How does a small helical protein hold on to a surface covered in carboxylates and amides? This site, on a DUF2004 domain-containing protein from Clostridium, is mostly helical and strongly acidic, with a lysine and a few nonpolar side chains among its polar groups. Those groups are already well solvated, so a binder has to make up for the water it displaces.

Target sequence: MKSSDIIEYLEQNGLEEVEQLEQNDEYILIKFFYDFDKDEVKAAENYANEECDFEADSDEWYDEFYMPYLKDIALDNVEGIIEDAMEELDIEGKYRQMENDSKSLGYIKFIVVFTKIDSEIDLDEVLNDFND

Starting minibinder, 69 residues: RSRRRMELRRAEQRIGYAEVAIRGLVGYAERRVRAGDADDDDLRHYAREYAEYVAHYDAFLAERARLLQ

Modelled complex:
């Protein structure tokens, strides 16, 4: 299982700033970003404007409508890409959303751990033990 | 083949995003007009944005059609 093949696959599927954080005989840990494009942002804005009774500068508009919509987009796409990578590269993986580095939004940061199909590694423990 | 499947998925997602953007804009604009909160500048803005997203929608439909050939 080659880290370079995994990274290339993730990049080809549009994930950004894909970087290996750790590699050993048991697993490969990778960080990446899902960057929202203008169509995704506009959809979230217009969804929130339609669904929320409060104005766009309100906490409710942002927290209850806009950001949940964007997070769902990112999670759906990332899940699909990771599932496709597992099938294509014959590996097992689990991912998690990470806290952004700043208040600036326009992306969501993720980590993913990959291992061989027959590995006995508890991937949740690897992700839980990781400190950013 | 793998690349074509990815491009088709992306095109279909973009069609959906454009549909949400258009529906949301229309609903929001109607609410503002009904409440008496939309002036002429607002109406021109809504019309411009509507035309933009209809153009995006049409472009994404054309891309999907190209990929299905």
């Amino acid at each position: 299982m080659k880290s370079s093949d995994i990274i290339e696959y993730l990049e080809q599927n549009g994930l950004e700033e894909v970087e290996q954080l750790e590699q050993n005989d048991e697993y490969i840990l990778i960080k990446f970003f899902y960057d929202f494009d203008k169509d995704e942002v506009k959809a979230a804005e217009n969804y929130a404007n339609e669904e929320c009774d409060f104005e766009a500068d309100s906490d409710e508009w942002y927290d209850e409508f806009y950001m949940p919509y964007l997070k769902d987009i990112a999670l759906d796409n990332v899940e699909g890409i990771i599932e496709d990578a597992m099938e294509e590269l014959d590996i097992e993986g689990k991912y998690r959303q990470m806290e952004n580095d700043s208040k600036s939004l326009g992306y969501i940061k993720f980590i993913v751990v990959f291992t061989k199909i027959d590995s006995e590694i508890d991937l949740d423990e690897v992700l839980n033990d990781f400190n950013d | 083949r793998s690349r074509r499947r990815m491009e088709l998925r992306r095109a279909e997602q973009r069609i959906g995003y454009a549909e949400v953007a258009i529906r949301g804009l229309v609903g929001y604009a109607e609410r503002r007009v009904r409440a008496g909160d939309a002036d002429d500048d607002d109406l021109r803005h809504y019309a411009r944005e509507y035309a933009e997203y209809v153009a995006h929608y049409d472009a994404f439909l054309a891309e999907r059609a190209r990929l299905l050939q």

All structures and binding outcomes here are computed predictions, not measurements. Each design makes a mutation in the template, meaning the best binder so far, and is ranked against it.

## Design 1: E49A

Q: Is predicted binding preserved, improved, or reduced following E49A?

A: Greatly reduced. Glu49, on binder helix 2, lies against target Lys42 and forms a salt bridge with it. Alanine has neither the reach nor the charge to do so, which probably explains why the variant cannot be placed reliably on the target. The template keeps Glu49.

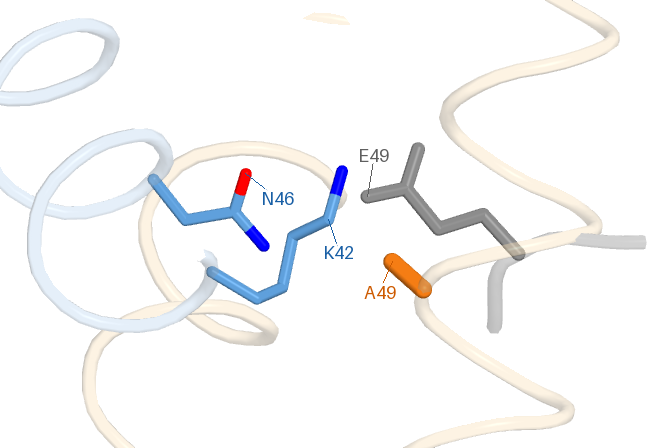
E49A laid onto the template's pose, with the old side chain in gray, the new one in orange, and target Lys42 and Asn46 in blue. Here and below, any dashes link polar atoms that lie close in one sampled model; the discussion ignores those that don't recur across predictions.

## Design 2: L25I

Q: What is the expected effect of L25I on binding?

A: It is expected to diminish binding. Leu25, on binder helix 1, only grazes target Asn46, yet the isoleucine variant has no dependable bound model. So light a contact does not explain the loss; isoleucine's β-branch may suit the helix less well. Leu25 stays.

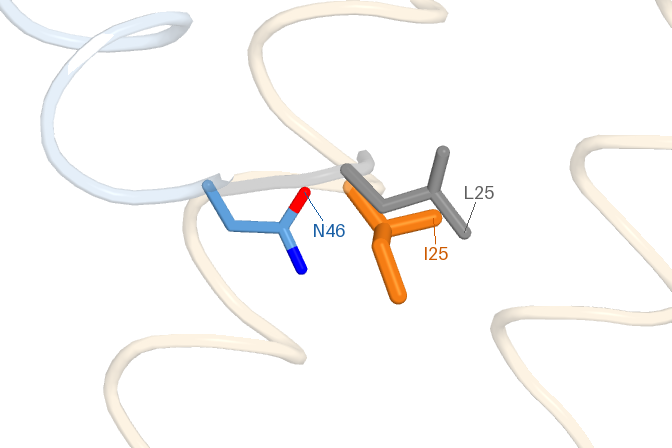
L25I beside target Asn46.

## Design 3: R23N

Q: How would you describe the predicted impact of R23N on binding?

A: Negative, most likely. Arg23, on binder helix 1, brushes target Glu50, and with asparagine the binder's placement becomes uncertain. Arginine may contribute through longer-range attraction to the acidic surface, and it also favors a helix more than asparagine does. Arg23 is retained.

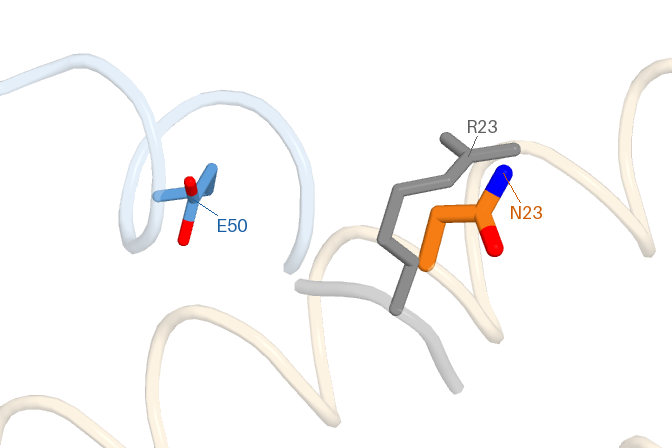
R23N near target Glu50.

## Design 4: A21E

Q: Does A21E strengthen, weaken or preserve binding?

A: It weakens it, by the computed estimate. Ala21, on binder helix 1, rests against target Lys42 while its backbone hydrogen-bonds to target Asn46. Glutamate could in principle pair with the lysine, but no convincing complex emerges. The helices probably approach too closely here for a larger, charged group. Ala21 stays.

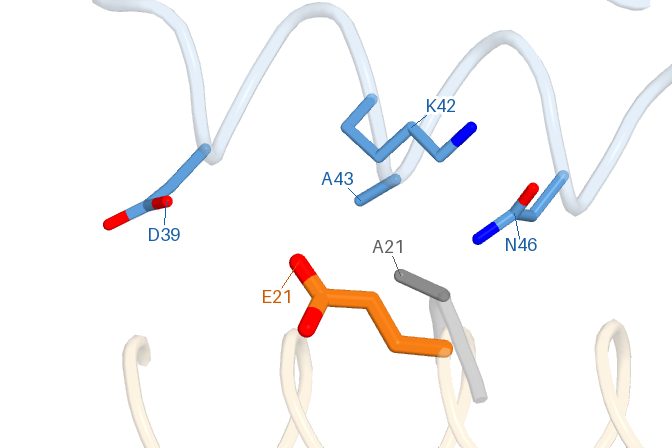
A21E among target Asp39, Lys42, Ala43 and Asn46.

## Design 5: M6Q

Q: Is M6Q predicted to be better, worse or a tie?

A: Worse. Met6, near the start of binder helix 1, leans on target Asn13. Glutamine is similar in length but ends in a polar amide, and the variant's binding mode is unresolved. The amide may be a poorer packing partner than methionine's thioether. The template is unchanged.

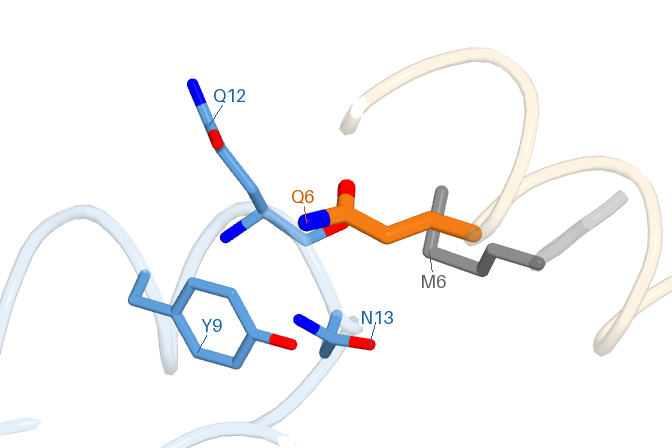
M6Q with target Tyr9, Gln12 and Asn13.

## Design 6: R10Q

Q: How would R10Q change the interaction with the target?

A: It is predicted to weaken it. Arg10, on binder helix 1, donates a hydrogen bond to the backbone of target Asn13. Glutamine can also donate, but the variant finds no clear position, suggesting that arginine's length or charge matters. Arg10 remains.

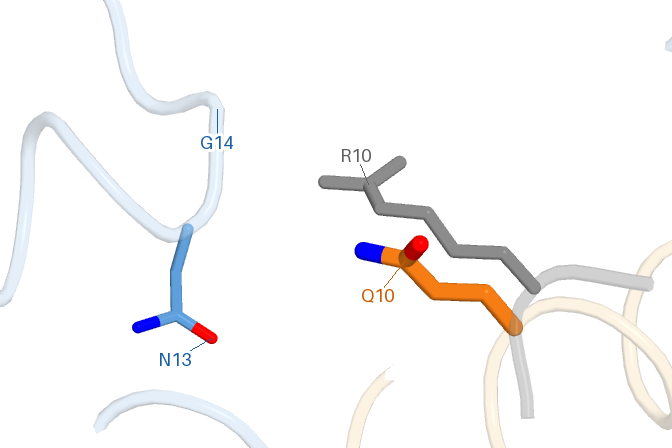
R10Q beside target Asn13 and Gly14.

## Design 7: E49V

Q: Does E49V leave modelled binding preserved, improved, or reduced?

A: Sharply reduced. Valine on binder helix 2 offers target Lys42 a nonpolar surface but cannot replace the glutamate's salt bridge, and the modelled complex is unreliable. With both alanine and valine faring badly, the likely requirement is an acidic group that reaches the lysine. Glu49 is kept.

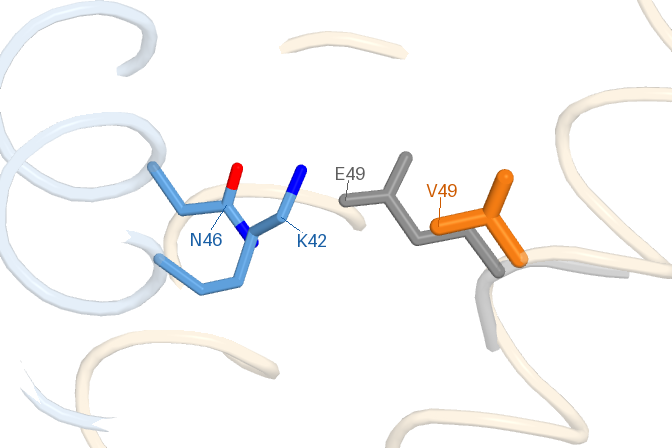
E49V laid onto the template's pose, with target Lys42 and Asn46.

## Design 8: Y53H

Q: In short, what should Y53H do to binding?

A: It is expected to diminish it. Tyr53, on binder helix 2, sits against target Lys42. With histidine, the way the partners meet is left in doubt. Its smaller, more polar ring may supply too little hydrophobic surface. The mutation is not carried forward.

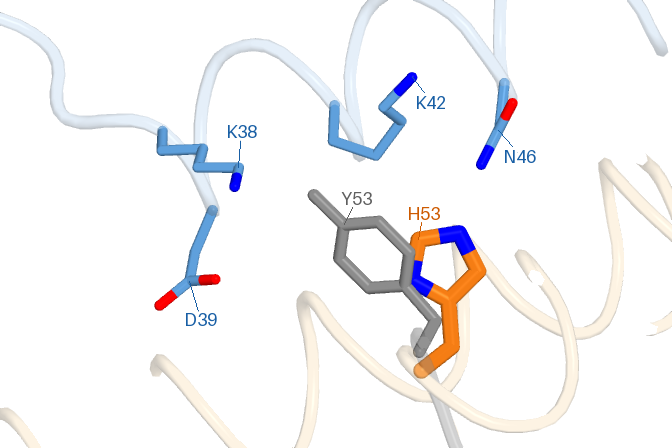
Y53H with target Lys38, Asp39, Lys42 and Asn46.

## Design 9: F60L

Q: What is the predicted impact of F60L on binding?

A: Strongly positive, most likely. Phe60, on binder helix 2, presses against target Asp39, whereas leucine makes no consistent target contact. Elsewhere, binder Arg10 trades its hydrogen bond to the backbone of target Asn13 for salt bridges with target Asp37 and Glu40, and binder Tyr17 gains contact with Asp39. Binder Glu49 loses its packing against target Lys42 but keeps the salt bridge.

A phenyl ring is a poor substitute for water beside a carboxylate, and removing it may let helix 1 settle onto the acidic patch. This design becomes the template.

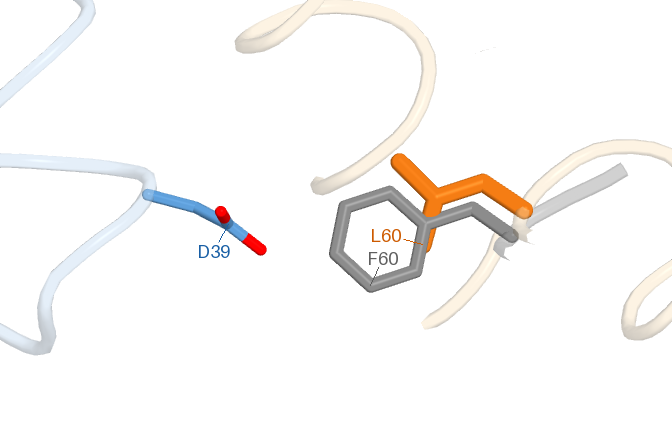
F60L near target Asp39.

## Design 10: R9E

Q: At best estimate, does R9E strengthen, weaken or preserve binding?

A: It weakens it greatly, by this prediction. Arg9, on binder helix 1, forms a salt bridge with target Asp84, while glutamate makes no lasting contact with the target. Reversing the charge presumably turns attraction into repulsion. The template keeps Arg9.

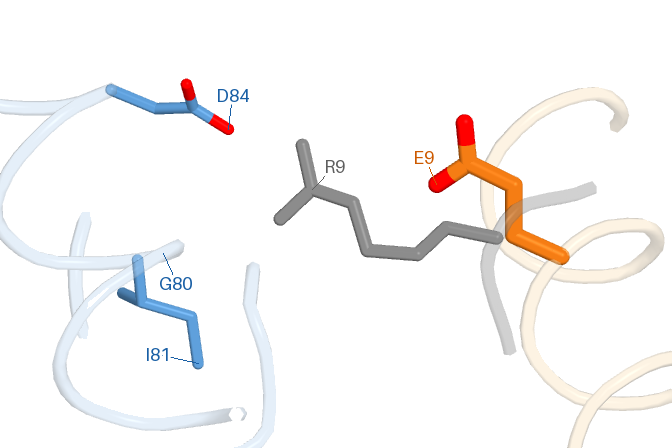
R9E with target Gly80, Ile81 and Asp84.

## Design 11: V20N

Q: Which tag fits V20N: better, worse or tie?

A: Worse, by a wide predicted margin. Val20, on binder helix 1, nestles against target Ala43, one of the site's few nonpolar spots. Asparagine is about the same size but yields no trustworthy complex. Burying its amide against a methyl group would likely cost hydration with no hydrogen bond in return. Val20 stays.

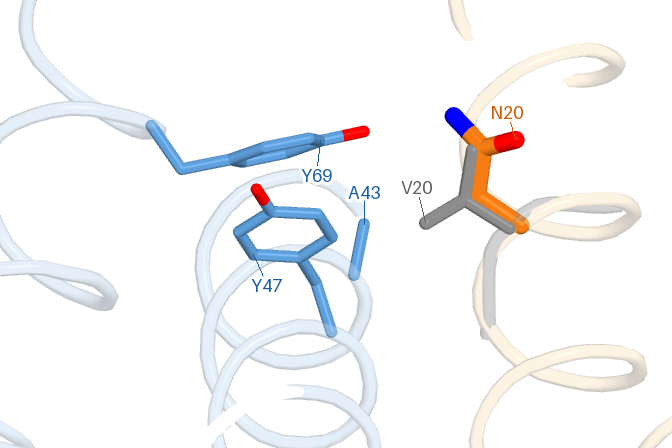
V20N laid onto the template's pose, with target Ala43, Tyr47 and Tyr69.

## Design 12: R31E

Q: How would R31E alter the modelled interaction?

A: It would weaken it severely. Arg31, late in binder helix 1, hydrogen-bonds to the backbone of target Asn49 and Cys52. Backbone carbonyls need donors, which a carboxylate lacks, and nearby target acids probably repel it too. The variant has no well-defined bound position, and Arg31 remains.

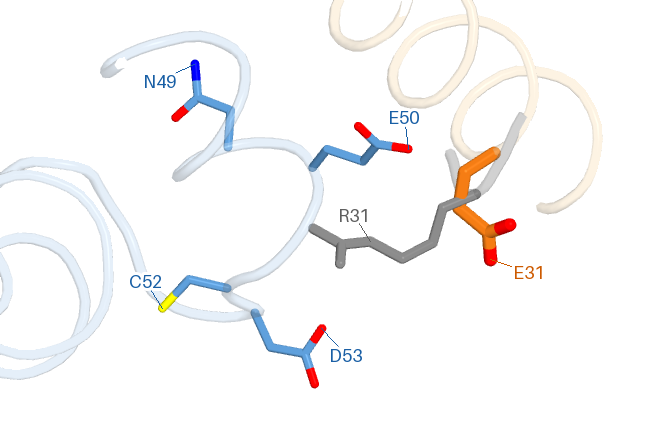
R31E beside target Asn49, Glu50, Cys52 and Asp53.

## Design 13: R31K

Q: Following R31K, is predicted binding preserved, improved, or reduced?

A: Roughly preserved. At the same helix 1 position, lysine keeps arginine's hydrogen bonds to the backbone of target Asn49 and Cys52 and also reaches that of Glu50. Set beside R31E, this suggests that a long, positive donor is what counts. With no clear gain, the template keeps arginine.

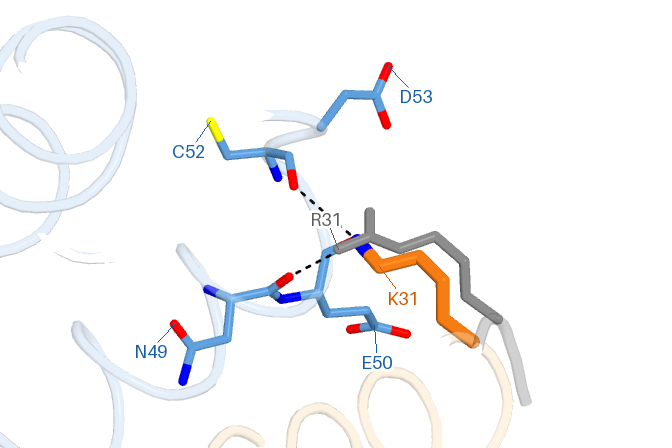
R31K beside target Asn49, Glu50, Cys52 and Asp53.

## Design 14: Y53L

Q: What effect on binding is expected from Y53L?

A: It is expected to enhance binding. In the current template, Tyr53 on helix 2 hydrogen-bonds to target Asp39 and lies against target Lys42. Leucine only skims target Lys42 and Asn46, so direct contacts do not explain the gain. Given the loss with histidine, this position may prefer a hydrophobic residue that forms helices readily. The new template carries Y53L together with F60L.

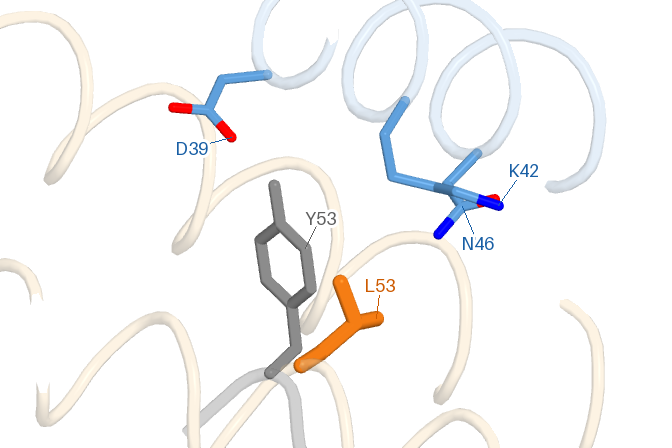
Y53L with target Asp39, Lys42 and Asn46.

## Design 15: G24T

Q: How would you describe the computed impact of G24T?

A: Strongly negative, most likely. Gly24, on binder helix 1, makes glancing contact with target Asn46 and Glu50, and the threonine variant cannot be positioned with any certainty. Glycine's lack of a side chain may allow a close approach that a β-branched residue obstructs. Gly24 is retained.

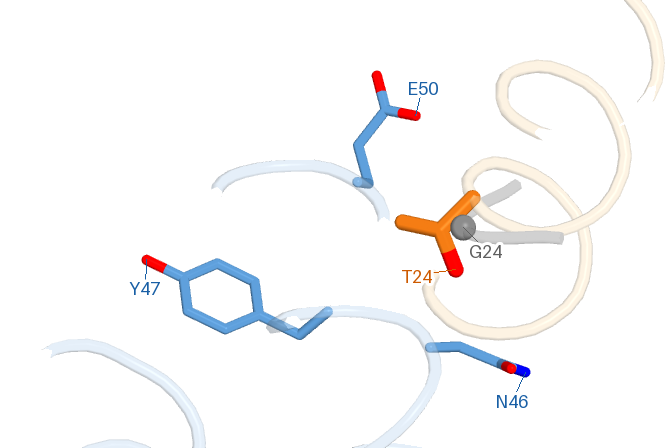
G24T among target Asn46, Tyr47 and Glu50.

## Design 16: M6R

Q: Would you estimate that M6R strengthens, weakens or preserves binding?

A: It about preserves it, by this prediction. In this template, Met6 on helix 1 is only just in contact with target Asn13. Arginine lies along that residue and hydrogen-bonds to it, but a bond at the interface's edge may gain little over one to water. Glutamine's loss on an earlier template hints that a longer side chain suits the spot. Met6 stays.

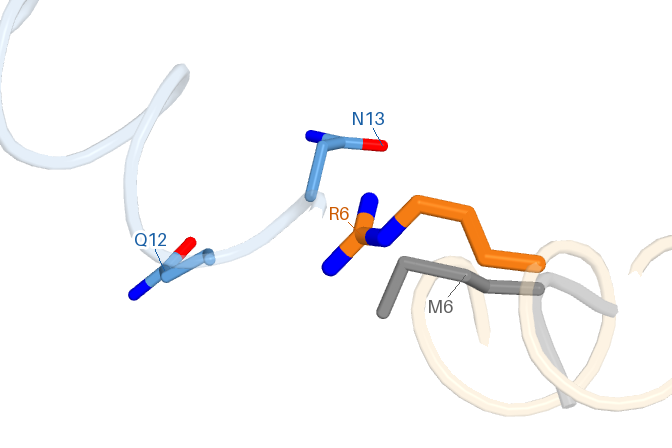
M6R beside target Gln12 and Asn13.

## Design 17: Y17R

Q: Does Y17R rank as better, worse or a tie?

A: Far worse, in the prediction. Tyr17, midway along binder helix 1, fits against target Asp39, Glu40 and Ile73. Arginine would complement the acids, yet it gives no credible bound arrangement. The broad ring probably provides a fit, particularly against the isoleucine, that a flexible charged chain cannot match. Tyr17 is kept.

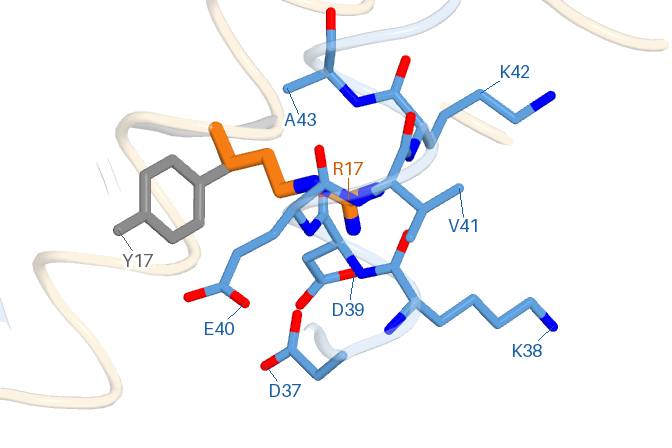
Y17R laid onto the template's pose, with target residues Asp37 through Ala43.

## Design 18: A21L

Q: How would A21L change the predicted interaction?

A: It would weaken it greatly. Ala21 on binder helix 1 still touches target Lys42, with its backbone hydrogen-bonded to target Asn46, whereas the leucine variant has no reliable placement. Since charged glutamate and nonpolar leucine both lose, size is the likely problem. The template keeps Ala21.

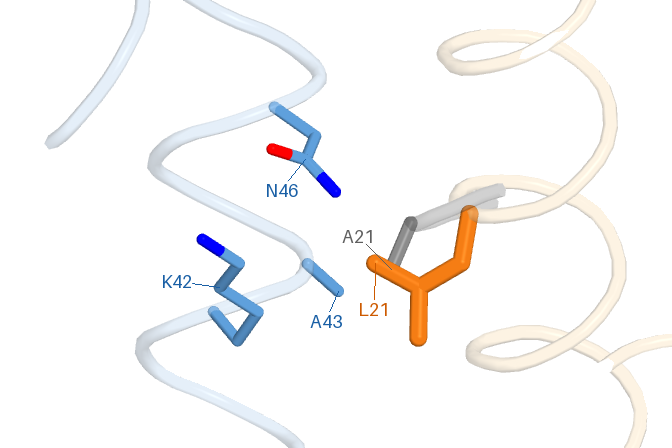
A21L among target Lys42, Ala43 and Asn46.

## The top-ranked design

The best of the series is design 14, carrying F60L and Y53L. It ranks far above the start, and its interface is predicted with confidence.

Final sequence: RSRRRMELRRAEQRIGYAEVAIRGLVGYAERRVRAGDADDDDLRHYAREYAELVAHYDALLAERARLLQ

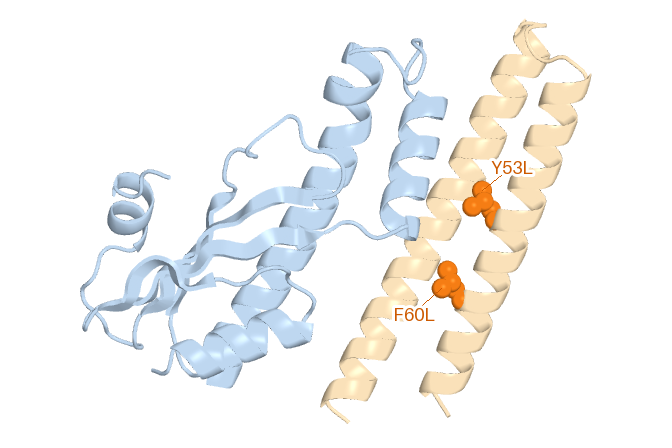
The whole final complex, with the target in pale blue, the binder in pale orange, and the F60L and Y53L side chains as orange spheres.

## What this target wants

The predictions favor a binder whose helix 1 has a close-fitting center flanked by positive donors. In the center, aromatic Tyr17 covers target Asp39, Glu40 and Ile73, nonpolar Val20 meets target Ala43 and Tyr69, and Ala21 and Gly24 stay small. On one flank, binder Arg10 pairs with target Asp37 and Glu40. On the other, arginine or lysine at binder position 31 donates to the target backbone around Asn49. Binder Arg9, Arg23 and Leu25 are preferred to their tested replacements, although they are not among the final model's main contacts. Binder Gln13, Arg14, Tyr28 and His56 also touch the target, but no mutation tests them.

On binder helix 2, the predictions favor acidic Glu49 opposite target Lys42, and leucine over the aromatic residues tried at positions 53 and 60, even at the cost of direct contacts. They disfavor acids at binder positions 9 and 31, a polar amide at 20, added bulk at 21 or 24, and giving up the ring at 17 for a positive charge.